# Designing a minibinder for a nucleoside diphosphate kinase regulator

The target is the nucleoside diphosphate kinase regulator from an Acidobacteriota bacterium.

Target sequence: MMKKRTLHITEYDMQRLRKIIGDVRNWDRRDREYLDYLEKELDDAVLVPSDQMPVDFVTLNTRMRVRDLDSNDEESIQLVFPSDANFREGKISILTPVGTALIGYRAGDTVEWRIPSGTRRLRIEEIIYQPEAEGLF

Starting binder sequence: GKLSREEKRELFKDFLDEIKKYPESEEAKKLLEKIKKNVKKDTFELFEEAYEKALKSHALGYIFIFALKGQAEKVLEEDQ

Here is the predicted structure of the unmutated complex.
Amino acid sequence: MMKKRTLHITEYDMQRLRKIIGDVRNWDRRDREYLDYLEKELDDAVLVPSDQMPVDFVTLNTRMRVRDLDSNDEESIQLVFPSDANFREGKISILTPVGTALIGYRAGDTVEWRIPSGTRRLRIEEIIYQPEAEGLF
Amino acid sequence: GKLSREEKRELFKDFLDEIKKYPESEEAKKLLEKIKKNVKKDTFELFEEAYEKALKSHALGYIFIFALKGQAEKVLEEDQ
Repeated sequence: MMKKRTLHITEYDMQRLRKIIGDVRNWDRRDREYLDYLEKELDDAVLVPSDQMPVDFVTLNTRMRVRDLDSNDEESIQLVFPSDANFREGKISILTPVGTALIGYRAGDTVEWRIPSGTRRLRIEEIIYQPEAEGLF
Repeated sequence: GKLSREEKRELFKDFLDEIKKYPESEEAKKLLEKIKKNVKKDTFELFEEAYEKALKSHALGYIFIFALKGQAEKVLEEDQ
């Protein structure tokens, strides 16, 4: 059972996310339950100025180290917009089931989500880079 | 044989869909070998890396598969 979280997001990222979600829905009418969930989280979100974003939050363009709690393997991933997705750089689109599940969590949190082999748990071990913390906003 | 851009796109999709669900399957192995025979070395290495990630951790491999799907057109273009 996943606890509901309050998403913390900058106004700039909110506007960009809402625009790209709208664009995706307009040209791809497939039912994407995770986008419905993300939009609901955005409706309830707390808007935070970039210079007041806590440094341990997963935001757009945040790079984090994550651990698969089943296999104990780790990877570095960064949440990005779809056009910036890149396998070798570990850049994962926010508009995916895993991307929408990760945004708004903090270092130390465990995120649950379902994949074909069952429910899996990832722990966010560390924020490696957060644009807001570096003053890149 | 040589595959068209559209045939490569379908092959990549079939492979990524297979390892997303059943990374240990014989079908995944067959599809990866077909990719090896029909694409440039750099392109094959991307798919081999995705395959190995999914074998090592299905959860992490699943995440990275979406990244590769998101850049599929760039991969196709660079393989020309």

All structures and binding effects described here are predicted by computation rather than measured in a laboratory.

## Step 1: L46Y and F64T

Problem: What happens when the binder takes L46Y in helix 3 and F64T in helix 4?

Solution: Predicted affinity falls sharply, so the starting design stays. Binder Leu46 originally rests against target Phe87 and Arg88, and binder Phe64 against target Glu75, Ile77, Phe87 and Gly90. The variant cannot be placed reliably. Small, polar threonine may leave this patch uncovered, though tyrosine could also crowd it.

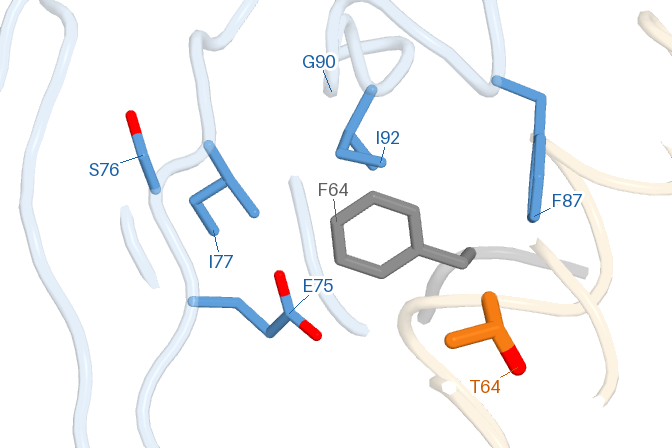
F64T overlaid on the earlier pose, with the old side chain gray, the new one orange and target residues, including Ile77 and Phe87, blue. Only one of the repeated predictions is pictured each time, with dashes for its possible hydrogen bonds; some don't hold up in repeat predictions, and the text doesn't count them.

## Step 2: K21E and F66E

Problem: How does the binder respond to glutamates in helices 1 and 4, through K21E and F66E?

Solution: Predicted affinity is about unchanged, and neither edit is kept. Binder Glu21 retains lysine's contact with target Pro116, adds Ile115 and hydrogen-bonds to Ser117, while binder His58 loses those last two partners. Binder Glu66 largely gives up the ring's contacts with target Thr96 and Pro97. Gains and losses may cancel.

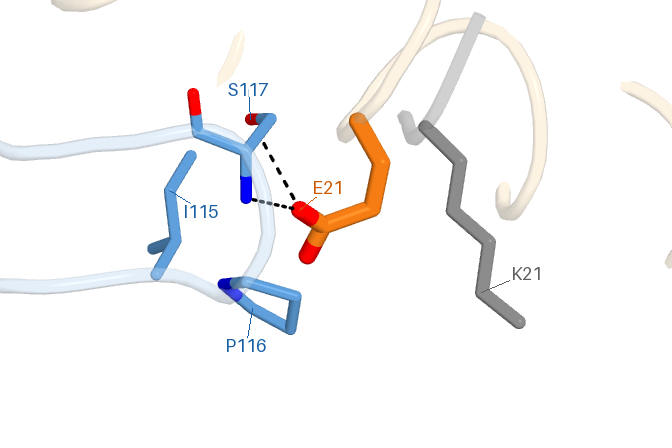
K21E beside target Ile115, Pro116 and Ser117.

## Step 3: E45Y, L46A and K56R

Problem: What follows from E45Y, L46A and K56R, all in helix 3?

Solution: The variant is predicted to bind far more weakly and is dropped. Its placement is uncertain, but alanine probably cannot cover target Phe87 as binder Leu46 does. Arginine could in principle preserve binder Lys56's salt bridge to target Asp73, and binder Glu45 only grazes target Arg88.

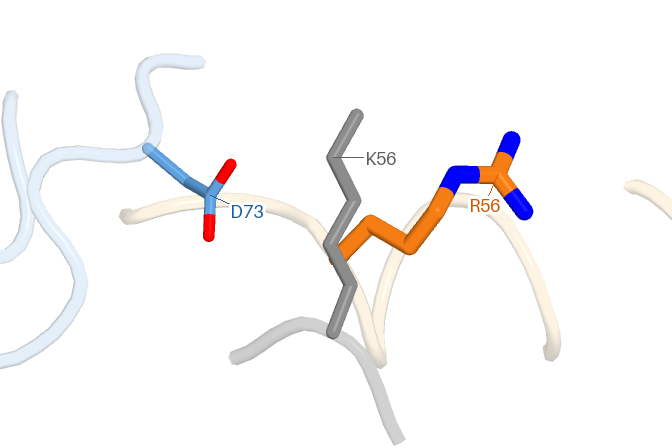
K56R overlaid on the earlier pose, near target Asp73.

## Step 4: S57N and L60F

Problem: How do S57N, in the loop before helix 4, and L60F, within that helix, affect binding?

Solution: Predicted affinity rises, making this the best design so far. Binder Ser57 hydrogen-bonds to target Asp68, whereas asparagine's amide also bonds to Ser71 and Asp73. Binder Phe60 keeps leucine's contacts and reaches target Val66, Arg67 and Leu122, plausibly because a broad ring suits these strands. Together the edits appear to outweigh the loss of binder Lys56's salt bridge.

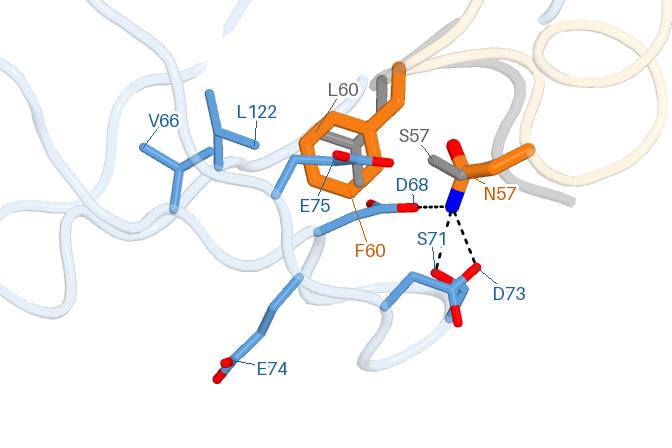
L60F and S57N among target Val66, Asp68, Ser71, Asp73 and Leu122.

## Step 5: E45R, N57I and F66Y

Problem: What is the effect of combining the charge reversal E45R with N57I and F66Y?

Solution: The trio is predicted to weaken binding greatly and is discarded. No dependable complex emerges. Isoleucine's side chain cannot make binder Asn57's hydrogen bonds to target Asp68, Ser71 and Asp73, a likely cost, though the other edits may contribute.

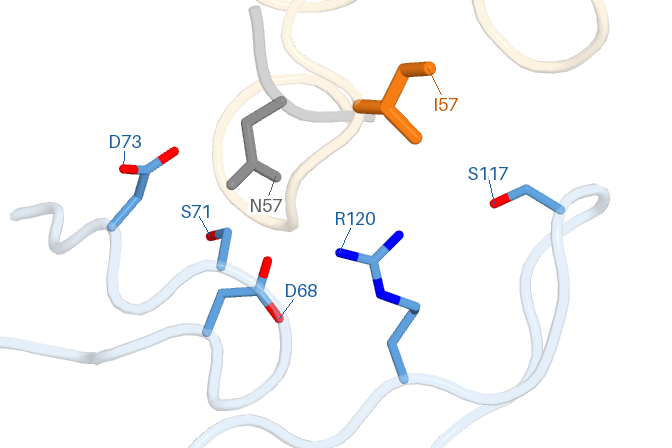
N57I overlaid on the earlier pose, near target Asp68, Ser71 and Asp73.

## Step 6: A50G and K53Q

Problem: How does the design fare with A50G and K53Q in helix 3?

Solution: It comes out far behind in the prediction, with no trustworthy placement, and is set aside. Binder Ala50 and Lys53 both touch target Phe87, and the lysine pairs with target Glu75. Neutral glutamine cannot form that salt bridge, and glycine may loosen the helix.

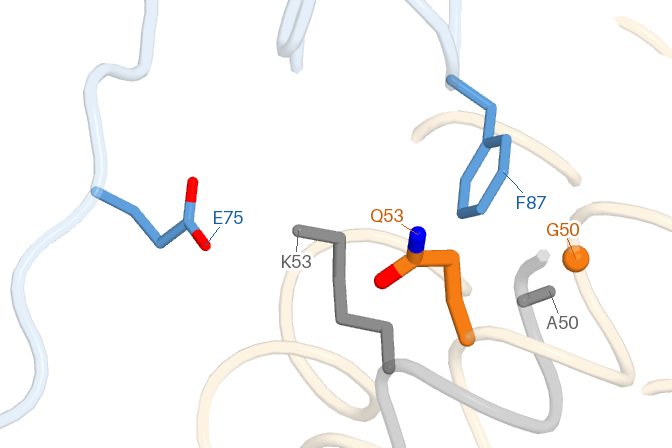
K53Q and A50G beside target Glu75 and Phe87.

## Step 7: K20Y, K53L and Q71L

Problem: What do the more hydrophobic side chains of K20Y, K53L and Q71L do?

Solution: They are predicted to diminish binding severely and are not kept. The new contacts are uncertain, but leucine can reproduce neither binder Lys53's salt bridge nor binder Gln71's hydrogen bond to the backbone of target Phe87. Binder Lys20, in helix 1, merely brushes target Pro116.

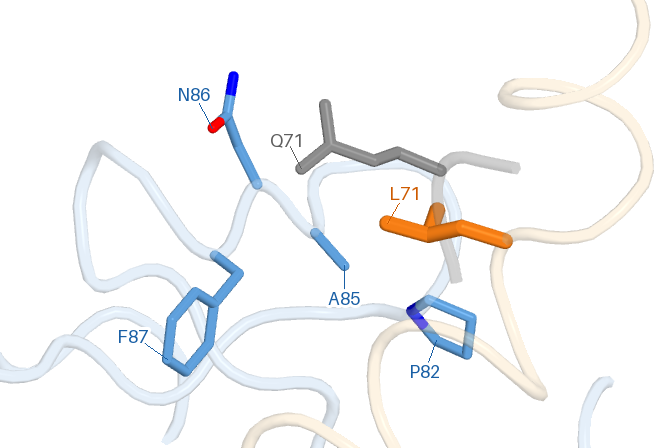
Q71L near target Ala85, Asn86 and Phe87.

## Step 8: L46G and H58Y

Problem: L46G removes a side chain from helix 3, and H58Y enlarges one in helix 4. What results?

Solution: Predicted affinity falls steeply, and both edits are dropped. The binder's position is unresolved. Glycine offers nothing to replace binder Leu46 against target Phe87, while tyrosine may disrupt binder His58's hydrogen bond to target Ser117.

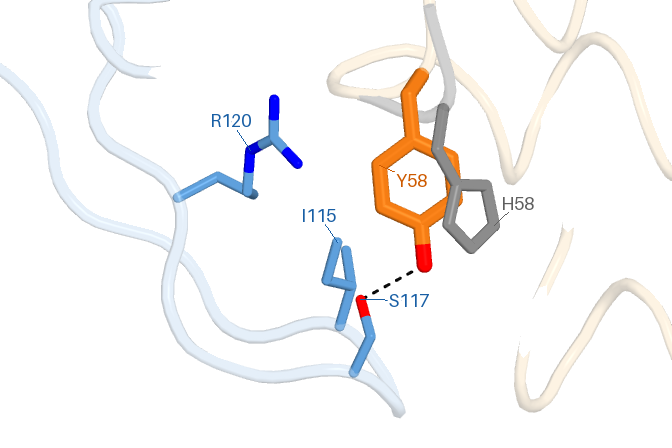
H58Y beside target Ile115, Ser117 and Arg120.

## Step 9: A50I and F66M

Problem: A50I and F66M keep both positions nonpolar. How does the variant compare?

Solution: It is predicted to bind much more weakly and is rejected. Binder Ile50 still touches target Phe87, binder Met66 keeps target Pro97 but loses Thr96, and binder Phe64 loses target Gly90. These modest shifts do not explain so large a drop.

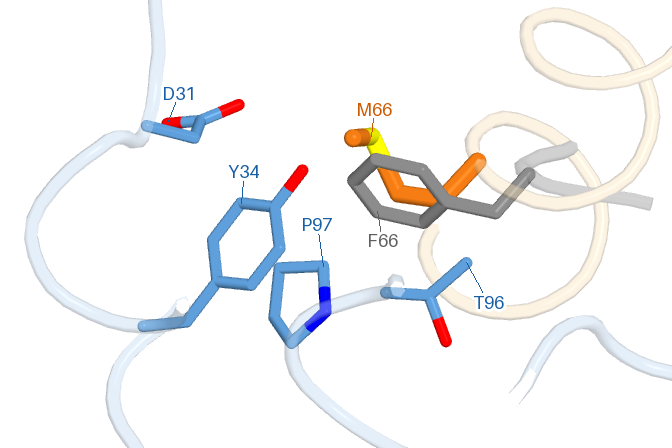
F66M near target Thr96 and Pro97.

## Step 10: E49Q, N57F and Q71H

Problem: Where do E49Q in helix 3, N57F in the loop and Q71H in helix 4 leave the design?

Solution: It comes out far behind in the prediction, so none is retained. With no reliable structure, the reasons are inferred: glutamine forfeits binder Glu49's salt bridge to target Arg88, phenylalanine lacks binder Asn57's hydrogen-bonding groups, and histidine may miss the target backbone that binder Gln71 reaches.

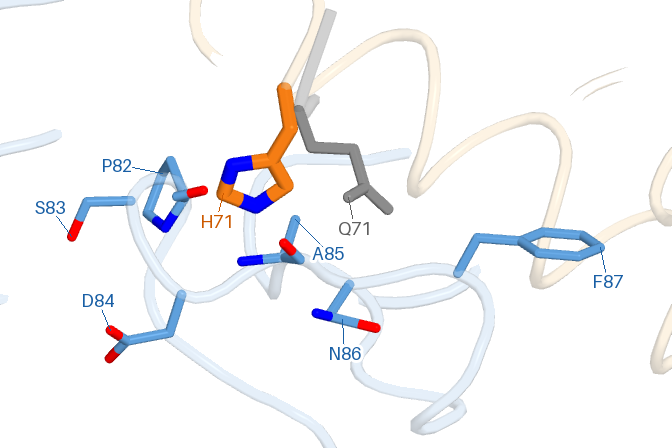
Q71H overlaid on the earlier pose, near target Asn86 and Phe87.

## Step 11: A59L and Y62F

Problem: In helix 4, A59L adds bulk and Y62F removes a hydroxyl. What is the outcome?

Solution: Predicted affinity falls a long way, and the pair is discarded. Binder Leu59 extends beyond alanine's contact with target Arg120 to Asp68, Trp113 and Leu122. Binder Phe62 keeps target Ile115 and Pro116 and adds Trp113. However, binder Glu49 and Ala50 lose target Phe87, suggesting that the local gains shift the binder away from a more valuable patch.

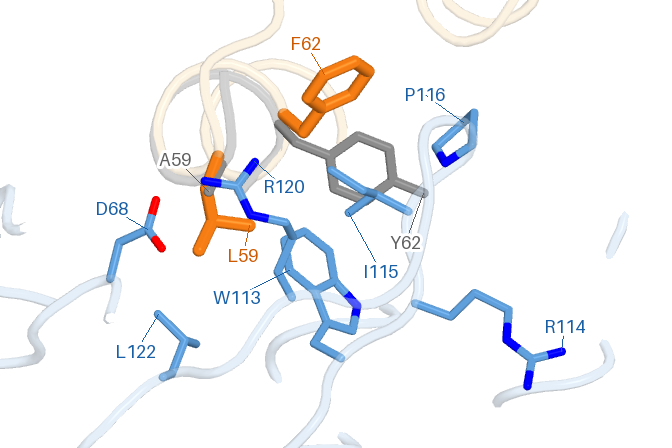
A59L and Y62F among target Asp68, Trp113, Ile115 and Arg120.

## Step 12: L46M and A59D

Problem: What comes of a flexible side chain from L46M and an acidic one from A59D?

Solution: The edits are predicted to weaken binding drastically and are dropped. The complex is poorly defined. Although binder Ala59 touches the target's positive Arg120, target Asp68 is also close and may repel aspartate. Methionine might also fit target Phe87 less well than leucine.

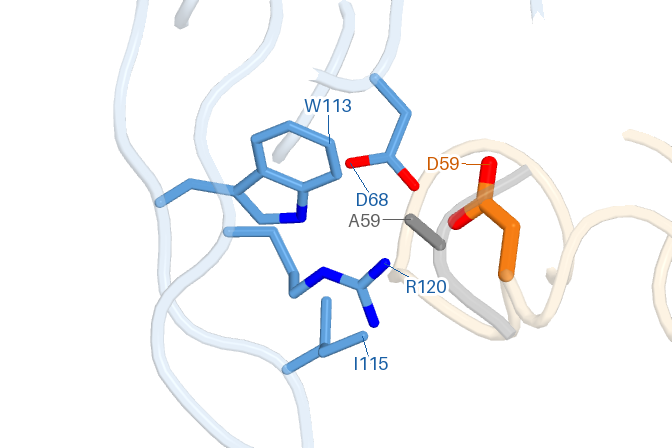
A59D overlaid on the earlier pose, near target Asp68, Trp113 and Arg120.

## Step 13: D42E, F60W and F66Y

Problem: D42E, F60W and F66Y each enlarge a side chain within its chemical family. What changes?

Solution: The variant comes out about level in the prediction, so the best design so far stands. Binder Trp60 meets the same residues as phenylalanine, binder Tyr66 adds target Val98, and binder Glu42, like aspartate, only skims target Arg88. Larger rings seem tolerated here, without clear benefit.

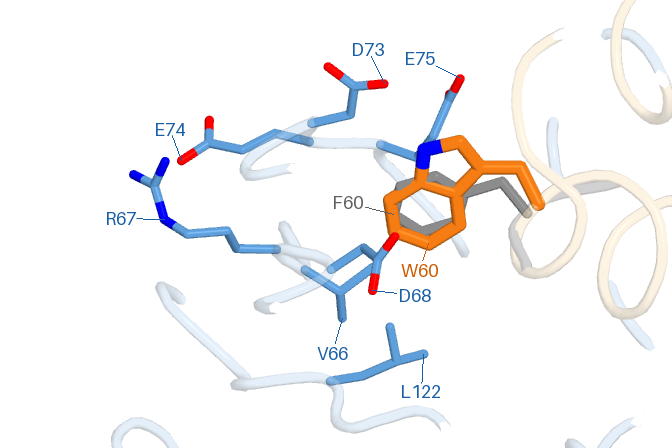
F60W against target Val66, Asp68, Glu75 and Leu122.

## Step 14: F60M, F66H and G70F

Problem: How does reworking helix 4 with F60M, F66H and G70F turn out?

Solution: Predicted affinity falls, and the edits are left behind. Binder Met60 loses target Val66, Arg67, Asp73 and Leu122, while binder His66 keeps target Thr96 and Pro97. Binder Phe70 covers target Pro82, Ala85 and nearby residues far more than glycine does, but this may not make up for losing the ring at binder position 60.

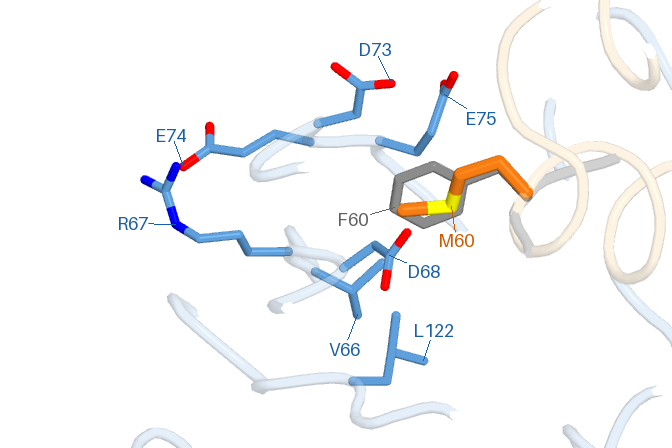
F60M beside target Val66, Asp68, Glu75 and Leu122.

## Step 15: A67R and L68Q

Problem: What happens when A67R and L68Q make adjacent helix 4 positions polar?

Solution: The binder is predicted to bind far more weakly, without a credible placement, and neither edit survives. Binder Ala67 and Leu68 both lie against target Phe87. Arginine may be too large there, and glutamine too polar for the ring.

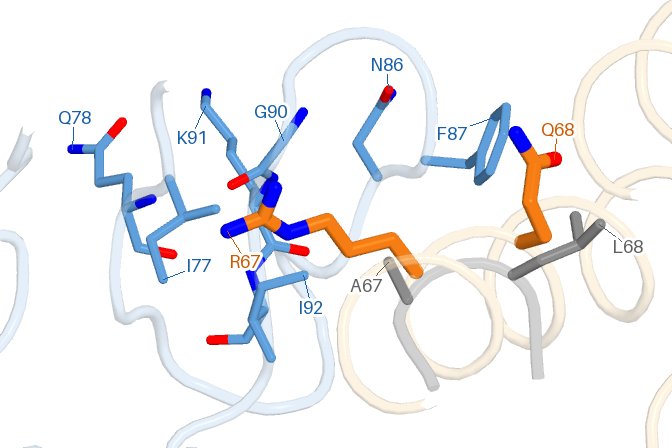
A67R and L68Q overlaid on the earlier pose, near target Ile77, Phe87 and Ile92.

## Step 16: E45R and Q71L

Problem: How do E45R and Q71L behave as a pair?

Solution: They are predicted to diminish binding greatly and are rejected. The new arrangement is unclear. Leucine removes the amide through which binder Gln71 bonds to target Phe87's backbone, and binder Arg45 may repel target Arg88. Neither edit is tested alone.

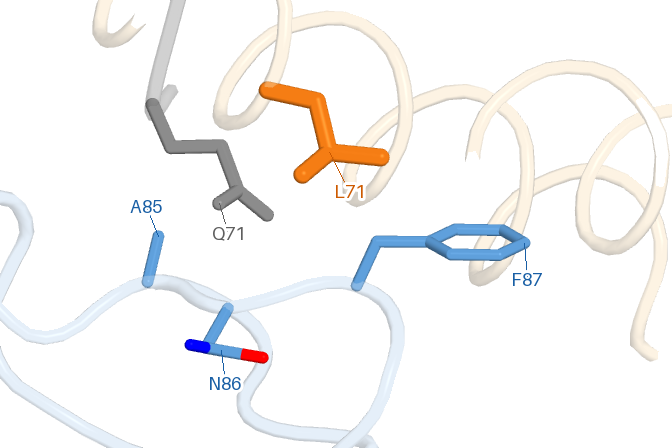
Q71L overlaid on the earlier pose, near target Ala85, Asn86 and Phe87.

## Step 17: A50Q and L68Y

Problem: What is the effect of the larger, more polar side chains of A50Q and L68Y?

Solution: Predicted affinity falls heavily, so the best design so far is unchanged. Binder Ala50 and Leu68 flank target Phe87 from separate helices. The variant has no well-supported position, perhaps because the replacements leave that ring too little room.

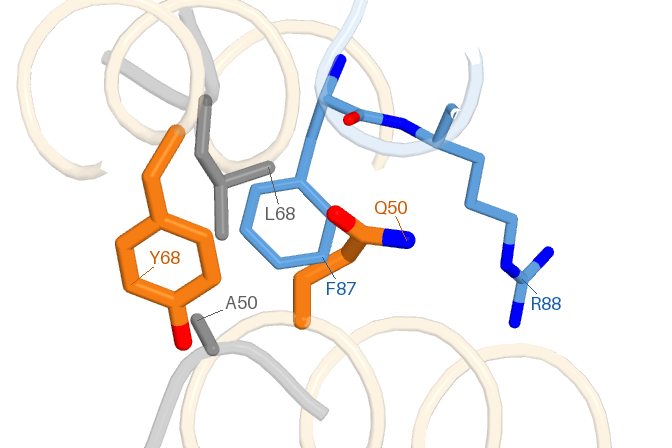
L68Y and A50Q overlaid on the earlier pose, near target Phe87 and Arg88.

## Step 18: K20M, G70D and K74R

Problem: What follows from K20M in helix 1 with G70D and K74R in helix 4?

Solution: The edits are predicted to boost binding, and all join the best design so far. Binder Asp70 sits against target Pro82 and Ala85, which glycine hardly reaches. Binder Arg74 keeps lysine's hydrogen bond to the target backbone at Ser83 and adds one at Ala85, as its branched tip permits. Binder Met20 remains peripheral, so the helix 4 edits are the likelier contributors, though none is isolated.

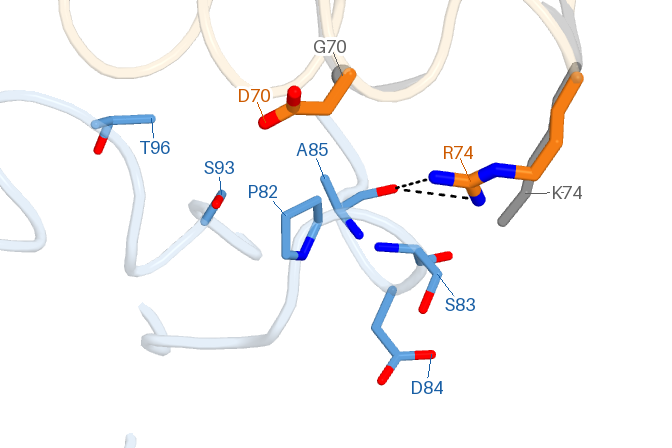
G70D and K74R beside target Pro82, Ser83 and Ala85.

## Step 19: M20Y, L46D and L68W

Problem: How does the design respond to M20Y, L46D and L68W?

Solution: It comes out far behind in the prediction, and the edits are dropped. Its contacts cannot be assigned reliably. Both binder leucines touch target Phe87, where aspartate's charge and tryptophan's bulk may fit poorly. Binder Met20 has only a glancing contact with target Pro116 to lose.

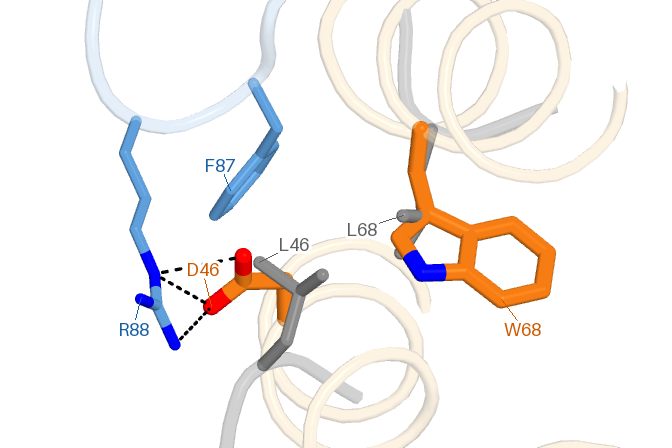
L46D and L68W near target Phe87 and Arg88.

## The resulting design

The overall best design comes from step 18. It carries K20M, S57N, L60F, G70D and K74R, has a confidently modelled interface and is predicted to bind far more tightly than the start.

Final binder sequence: GKLSREEKRELFKDFLDEIMKYPESEEAKKLLEKIKKNVKKDTFELFEEAYEKALKNHAFGYIFIFALKDQAERVLEEDQ

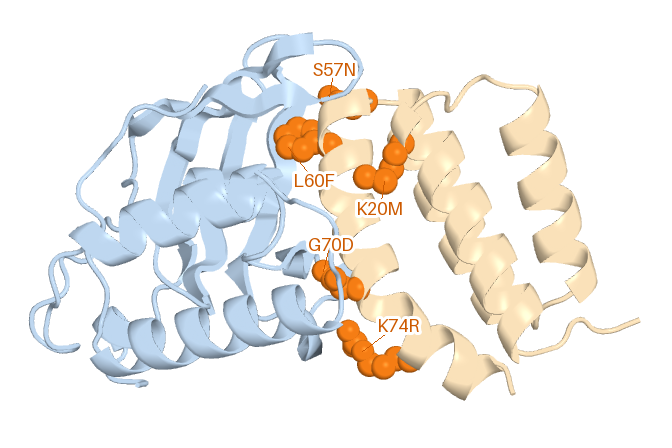
The final complex, with the target pale blue, the binder pale orange and side chains that differ from the start as orange spheres.

## What this target wants from a binder

The predictions favor preserving the enclosure around target Phe87. The binder builds it from nonpolar Leu46, Phe64 and Leu68 and small Ala50 and Ala67. At its rim, binder Glu49 and Lys53 form salt bridges to target Arg88 and Glu75, and binder Gln71 bonds to the target backbone. Every step that edits this group is predicted to weaken binding greatly, although combined edits obscure individual contributions.

Along the target's strands, the predictions favor a hydrogen-bonding asparagine at binder position 57, a small residue at 59 and an aromatic ring at 60. Binder Ile63, never edited, supplies nonpolar contact with target Ile92, Val98 and Trp113. Binder position 66 seems more permissive, while binder Asp70 and Arg74 appear to suit the target's Pro82 to Ala85 stretch.

The predictions argue against crowding, hollowing out or adding charge to the enclosure, removing the polar bonds at its rim, or making binder position 57 hydrophobic. They favor extending contact along the target's strands and backbone while the fit around target Phe87 stays intact.